# Binder variants against ribosomal protein bS18 acetyltransferase

The target is [ribosomal protein bS18]-alanine N-acetyltransferase from Gammaproteobacteria.

Target sequence: MSVERLSHEALDRVLALEAESSPYCWSRADWQSSLKSDDCFELLNEGQTMAVVAFSVVFDEANLLNIAVPVQAQRRGYARQLLQYCLNHYANNGIKHCFLEVRRSNAAAIALYEKLGFSVIGERKNYYPVTGGREDALVYICRLQQGESEDA

Starting minibinder sequence: KIKPSNDPSTKVRQDFIRDLIVRNLGIEKEKAAKLVAIFYGLREEVREKNGDGDLPDEEFYKVADEILREFGVDESKYPYLEKIMRNFVRVTQ

Modelled complex:
């Protein structure tokens, strides 16, 4: 099991993987832009991609932009493993907080984020499109790197 | 012209972004708060047009130049402004 950075060359693979995981997929243009400009990672098990993630980083803040696990790999802890690796990586590299937005109805993702130490700090009403209307987003924060010898 | 957003349910997140702007662009807290509201308005525009993704480059640089002038951001801070805008204007799923 290893975590590797995704490069621009992974575009078709990532698109195929996300299509297997969710009806709410990023477009080709979105992934192309993210692979060029964001921190994108994959979790590998014996050469197979089990999860992918995209973060944006601005100074001391990270934002979880997207995470996908193909259906056949879901419910095996791969999303948690990849996210925990990334959060630890950011904590060790001076990132102080991680933010994300999540559909209110996504109980599984919410439970995962809360187990990883995220807490809700707000919401955006009717933010996400859904069939027949719109759905609220919850806004979450995770505080990284509990300063052992440094007070900020 | 981009309409600022004043959604109170995102106040805590907006305060974090405001403080990031003060620290890295060096503009006054009141101006930084106005800029955050503009970023949220830009996010709404992107969401309405694309559902997801980034502001197109041509439009991005036009808005960035307007922000430099209107908010008095030092030209040496342009890379910091660009970094902040690229990360806070996009919409996620």

All structures and binding changes here are computed rather than measured, and reflect how a predictive model rates each variant's interface.

## p.Gln93Ile

What is p.Gln93Ile likely to do to binding?

Prediction: Likely diminish it greatly. In the starting design, our first incumbent, the binder's terminal Gln93 rests against target Tyr24 and Trp26. With isoleucine, the binder cannot be placed reliably. Aromatic neighbours might seem to invite a hydrophobic residue, but the site may need glutamine's flexibility or its polar amide. The starting design stays.

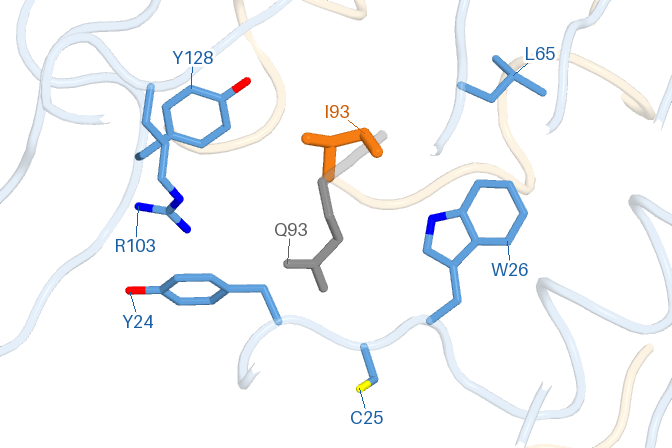
The p.Gln93Ile site, with the old side chain gray, the new one orange and target residues, including Tyr24, Trp26 and Leu65, blue. These views use one predicted model apiece and draw its polar contacts as dashes; the description keeps to bonds found in a majority of the models.

## p.Arg43Ser

Briefly: p.Arg43Ser and binding?

Prediction: Improves it greatly. Arg43, in the binder's second helix, forms a salt bridge with target Glu101 and a hydrogen bond with target Tyr127, but lies near the positive charge of target Arg124. Serine gives up those contacts and hydrogen-bonds to Arg124 instead, while the backbone of binder Gly51 gains a bond to target Arg134. A small, neutral side chain plausibly fits better beside Arg124. This variant becomes the incumbent.

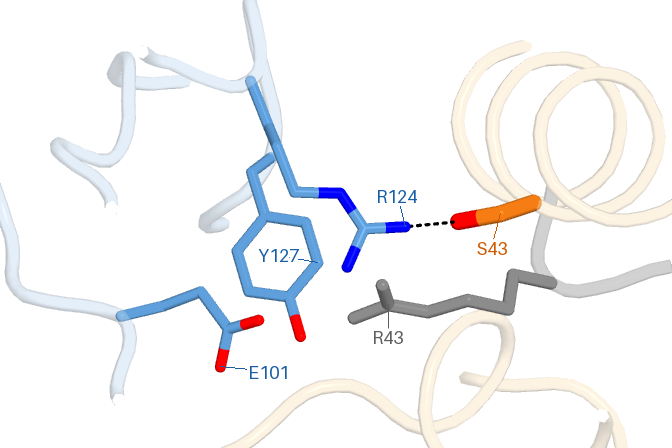
The p.Arg43Ser site with target Glu101, Arg124 and Tyr127.

## p.Arg23Pro

Is the p.Arg23Pro variant expected to bind worse than the incumbent?

Prediction: Yes, far worse. Arg23, in the binder's first helix, pairs with target Asp60, and the proline variant has no dependable docking arrangement. Proline removes the charge and also lacks the backbone hydrogen that a helix normally uses, so either effect could be responsible.

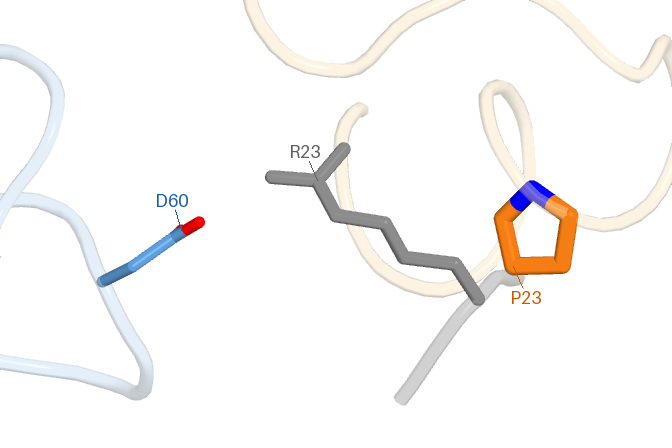
The p.Arg23Pro site with target Asp60.

## p.Lys83Tyr

What is p.Lys83Tyr likely to do to binding?

Prediction: Likely weaken it sharply. From the binder's fourth helix, Lys83 makes a salt bridge with target Asp38, bonds to the backbone of target Ser37 and lies against target Val58. With tyrosine, the binder's position becomes uncertain. A rigid, neutral ring probably cannot replace a flexible chain with a charged tip.

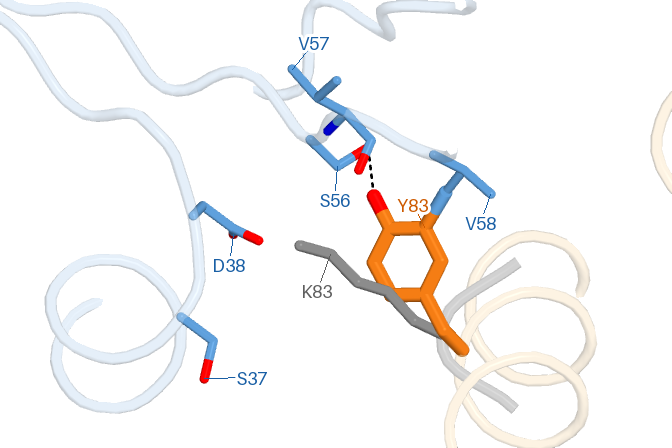
The p.Lys83Tyr site with target Ser37, Asp38 and Ser56 to Val58.

## p.Arg90Ile

p.Arg90Ile and binding?

Prediction: Impairs it severely. Arg90, in the binder's tail, forms a salt bridge with target Asp38 and a backbone hydrogen bond to target Tyr127. Isoleucine only grazes Tyr127. Farther away, binder Arg13 leaves target Glu61, Asn63 and Ile121 and pairs with target Glu101, which suggests that the tail's charge helps hold other contacts in register.

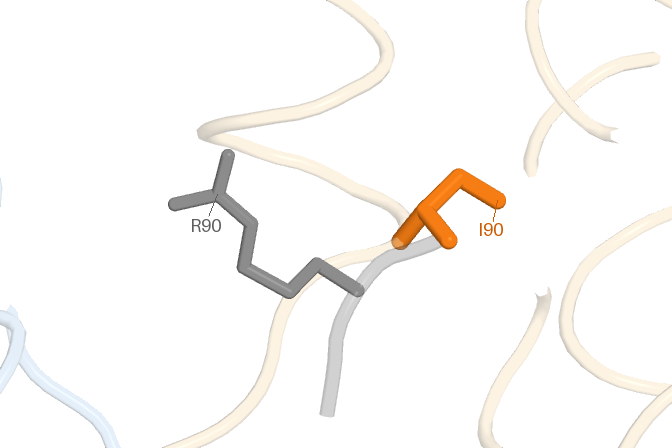
The p.Arg90Ile site, with the old binder superimposed on the new pose.

## p.Val12Met

Should we expect p.Val12Met to bind worse than the incumbent?

Prediction: Yes, much worse. Val12, in the binder's first helix, sits against target Ile121. Methionine is also hydrophobic, yet it yields no trustworthy complex. Its longer chain may not fit the space that compact valine fills.

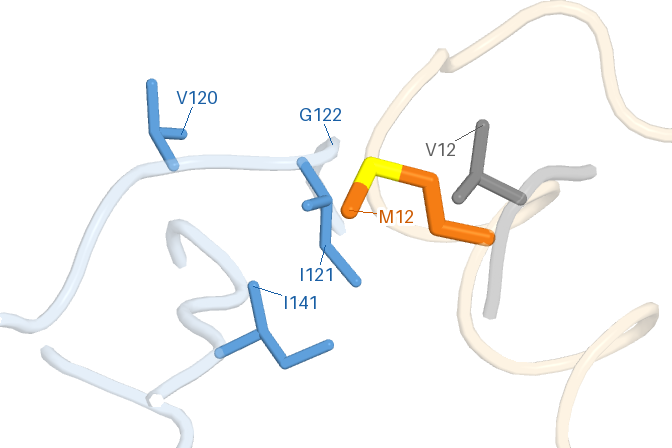
The p.Val12Met variant overlaid on the earlier pose, with target Val120, Ile121, Gly122 and Ile141.

## p.Ser43Glu

How is p.Ser43Glu likely to affect binding?

Prediction: Likely diminish it greatly. Binder Glu43 replaces serine's hydrogen bond to target Arg124 with a salt bridge and also touches target Tyr127. That looks attractive locally, but binder Arg13 loses its contacts with target Glu61 and Ile121. Since arginine and glutamate both rank well below serine, small size seems to matter more here than charge.

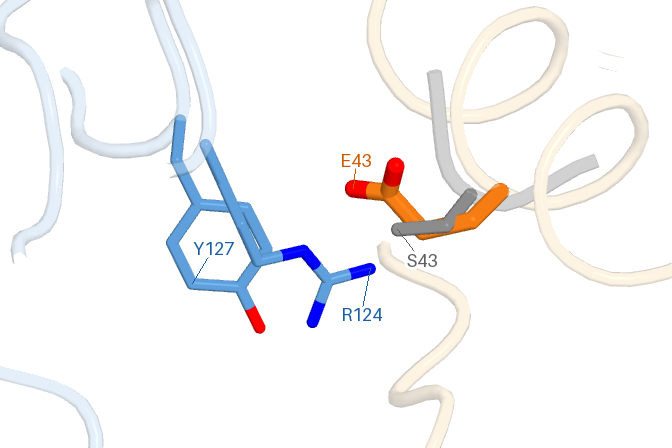
The p.Ser43Glu site with target Arg124 and Tyr127.

## p.Leu25Arg

Briefly: p.Leu25Arg and binding?

Prediction: Impairs it badly. Leu25, in the first helix, is among the binder residues gathered around target Phe59. Arginine leaves the binder without a well-defined placement, perhaps because a charged group is costly to bury in this largely nonpolar cluster.

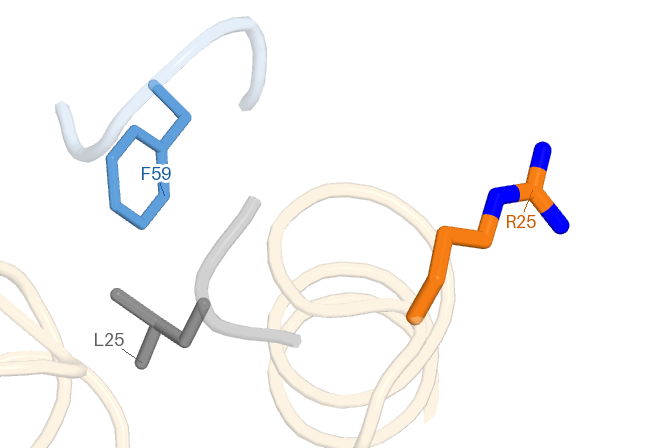
The p.Leu25Arg variant overlaid on the earlier pose, with target Phe59.

## p.Thr10Tyr

Is the p.Thr10Tyr variant expected to bind worse than the incumbent?

Prediction: No, it is about equivalent. Thr10, in the binder's first helix, only brushes target Glu123 and Arg124. Tyrosine settles against target Arg124 and Val139, while binder Arg13 loses touch with target Ile121. The gain and loss may cancel, or this position may simply matter little. The incumbent keeps threonine.

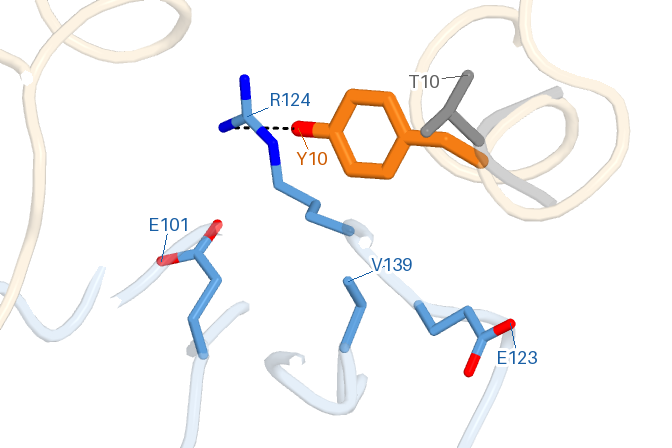
The p.Thr10Tyr site with target Glu101, Glu123, Arg124 and Val139.

## p.Arg13Glu

What is p.Arg13Glu likely to do to binding?

Prediction: Likely reduce it steeply. Arg13, in the binder's first helix, pairs with target Glu61, hydrogen-bonds to target Asn63 and stretches across target Phe99, Ile121 and Val139. Glutamate retains Val139 but pairs with target Arg124, which loses its bond to binder Ser43. Reversing the charge appears to steer the side chain away from the acidic site that arginine occupies.

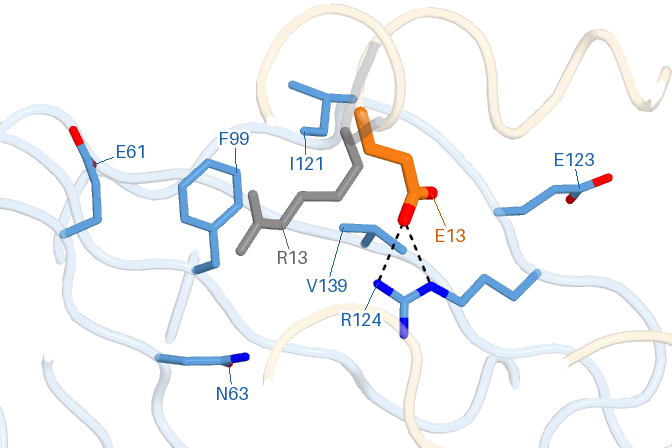
The p.Arg13Glu site with target residues including Glu61, Asn63, Arg124 and Val139.

## p.Arg13Asn

In short: p.Arg13Asn and binding?

Prediction: Impairs it greatly. No convincing bound arrangement emerges. Asparagine can form hydrogen bonds, but it has no charge to offer target Glu61 and is probably too short to cover the nonpolar surface beneath binder Arg13.

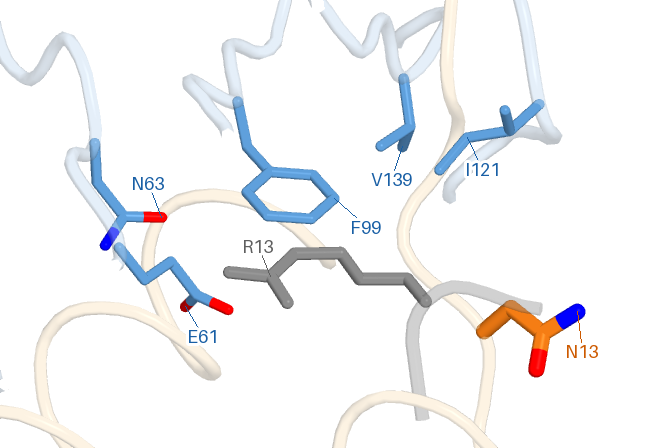
The p.Arg13Asn variant overlaid on the earlier pose, with target Glu61, Asn63, Phe99, Ile121 and Val139.

## p.Gln93Phe

Should we expect p.Gln93Phe to bind worse than the incumbent?

Prediction: Yes, far worse. In the incumbent, binder Gln93 nestles against target Tyr24, Trp26 and Asn66, and its backbone bonds to that of target Leu65. Phenylalanine could in principle stack with the rings, but the modelled complex is unreliable. Taken with isoleucine, this suggests that hydrophobic bulk cannot stand in for a slender polar side chain.

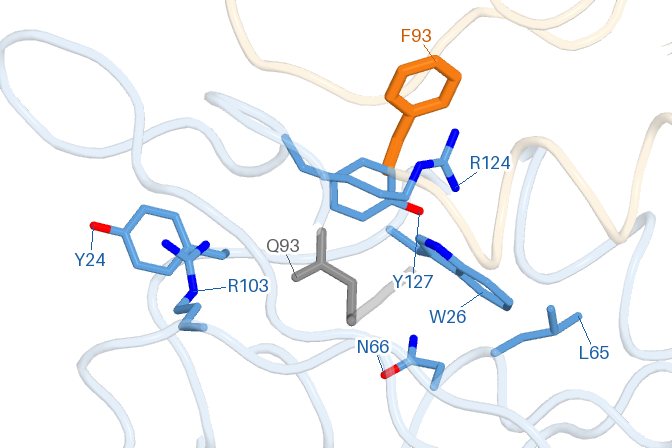
The p.Gln93Phe variant overlaid on the earlier pose, with target residues including Tyr24, Trp26, Leu65 and Asn66.

## p.Arg90Pro

How is p.Arg90Pro likely to affect binding?

Prediction: Likely diminish it sharply. Where binder Arg90 holds target Asp38 and Tyr127, proline makes no lasting contact. The binder shifts, and its Arg13 comes away from target Ile121 and Val139. Beyond removing the charge, proline may restrict the path of the tail.

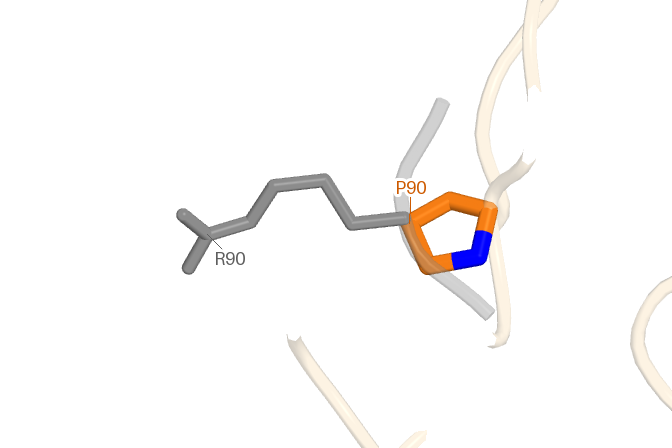
The p.Arg90Pro site, with the old binder superimposed on the new pose.

## p.Arg13Trp

Briefly: p.Arg13Trp and binding?

Prediction: Impairs it severely. Tryptophan still covers target Phe99, Ile121 and Val139, but the polar links to target Glu61 and Asn63 disappear. Binder Val12, Leu20 and Arg90 also lose their respective contacts with target Ile121, Phe59 and Asp38. Together, the replacements at this position suggest that it needs both arginine's reach and its charge.

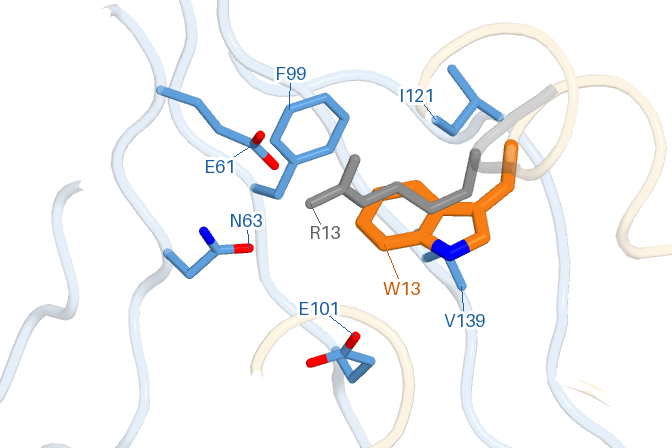
The p.Arg13Trp site with target residues including Glu61, Asn63, Phe99 and Ile121.

## p.Phe16Arg

Is the p.Phe16Arg variant expected to bind worse than the incumbent?

Prediction: Yes, much worse. Phe16 projects from the binder's first helix onto target His97, Phe99 and Ile141. With arginine, the model cannot settle on where the binder sits. The likely cost is exchanging a nonpolar ring for a charge on a mostly hydrophobic stretch of sheet.

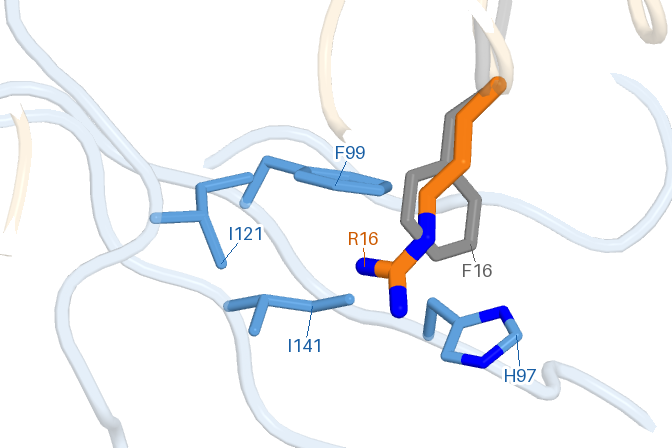
The p.Phe16Arg variant overlaid on the earlier pose, with target His97, Phe99, Ile121 and Ile141.

## p.Arg90Trp

What is p.Arg90Trp likely to do to binding?

Prediction: Likely weaken it greatly. Tryptophan forfeits the salt bridge to target Asp38 and merely skims target Arg124 and Tyr127. Binder Phe88 loses its backbone bond to that arginine, and binder Arg13 again switches from target Glu61 to Glu101. Isoleucine, proline and tryptophan differ widely in shape, so the missing charge is the simplest shared explanation.

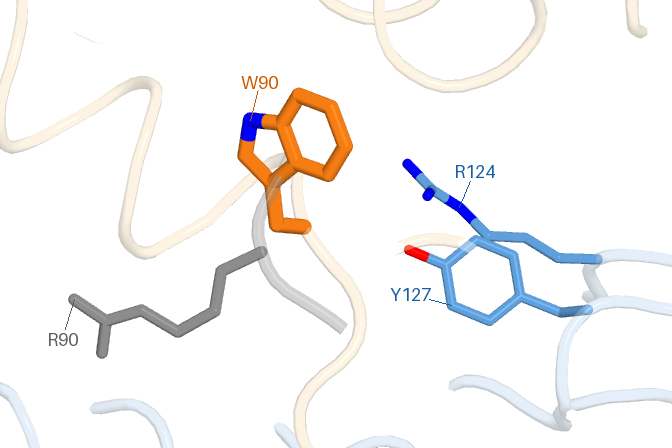
The p.Arg90Trp site, with the old binder superimposed on the new pose, beside target Arg124 and Tyr127.

## p.Gly51Pro

In short: p.Gly51Pro and binding?

Prediction: Improves it. This binder residue, in the loop after the second helix, keeps its backbone hydrogen bond to target Arg134. Elsewhere, binder Lys83 gains a bond to the backbone of target Val57, and binder Tyr80 leaves target Val58. These contacts do not clearly explain the gain, though proline may stiffen the loop in a useful shape. This variant becomes the incumbent.

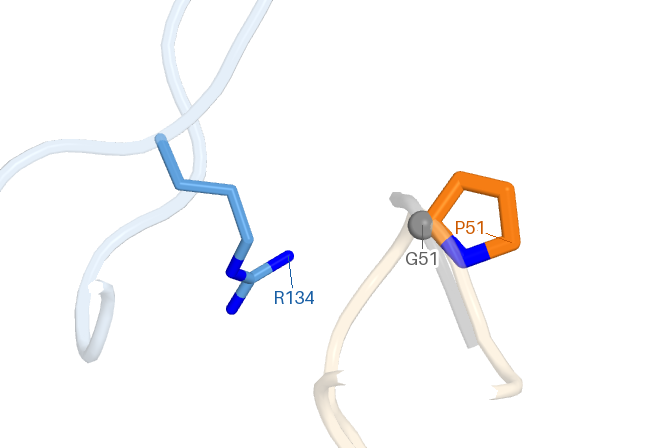
The p.Gly51Pro site with target Arg134.

## p.Arg47Gln

Should we expect p.Arg47Gln to bind worse than the incumbent?

Prediction: No, about the same. Arg47, in the binder's second helix, bonds to the backbone of target Asn126 and leans on target Tyr127 and Arg134, but brings its charge close to target Arg124 and Arg134. Glutamine keeps only the Tyr127 contact. Relief from repulsion may offset the lost interactions, and the incumbent is unchanged.

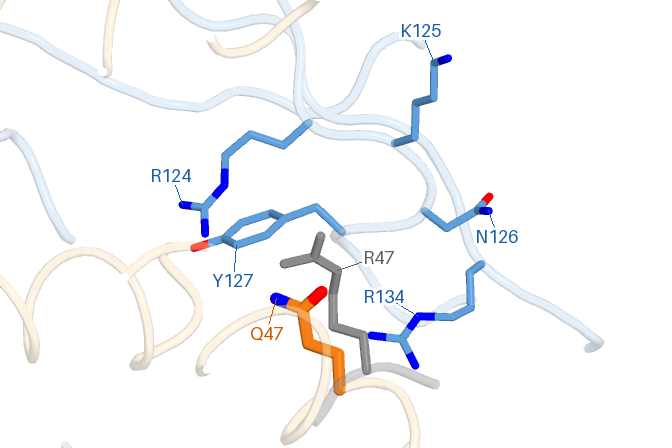
The p.Arg47Gln site with target Arg124 to Tyr127 and Arg134.

## What does this target want from a binder?

The top-ranked variant is p.Arg43Ser/p.Gly51Pro. Its interface is modelled with confidence, and it is predicted to bind far better than the starting design.

Its sequence: KIKPSNDPSTKVRQDFIRDLIVRNLGIEKEKAAKLVAIFYGLSEEVREKNPDGDLPDEEFYKVADEILREFGVDESKYPYLEKIMRNFVRVTQ

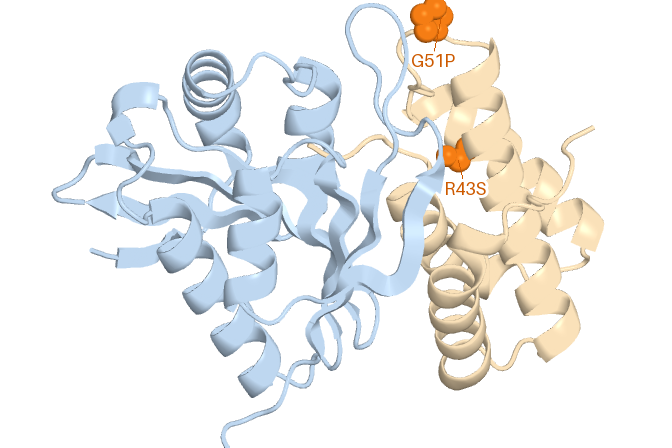
The whole final complex, with the target pale blue, the binder pale orange and the side chains from p.Arg43Ser/p.Gly51Pro as orange spheres.

Along the binder's first helix, the predictions favor nonpolar side chains matched to their sites: compact Val12 on target Ile121, aromatic Phe16 on target Phe99 and Ile141, and Leu25 on target Phe59. They also favor long, positive side chains, with binder Arg13, Arg23 and Arg90 facing target Glu61, Asp60 and Asp38 respectively, and binder Lys83 beside target Val57 and Val58. At the binder's end, polar Gln93 is preferred next to target Tyr24 and Trp26.

Near target Arg124 and Arg134, the predictions favor a small, neutral serine at binder position 43 and a proline at loop position 51. Binder positions 10 and 47 tolerate the mutations tried without benefiting from them.

The predictions argue against placing charges on the hydrophobic patches, removing the binder's positive anchors or lengthening its residues 12 and 43. They also favor judging any new salt bridge by what happens across the whole interface, since a locally appealing pair can come with losses elsewhere.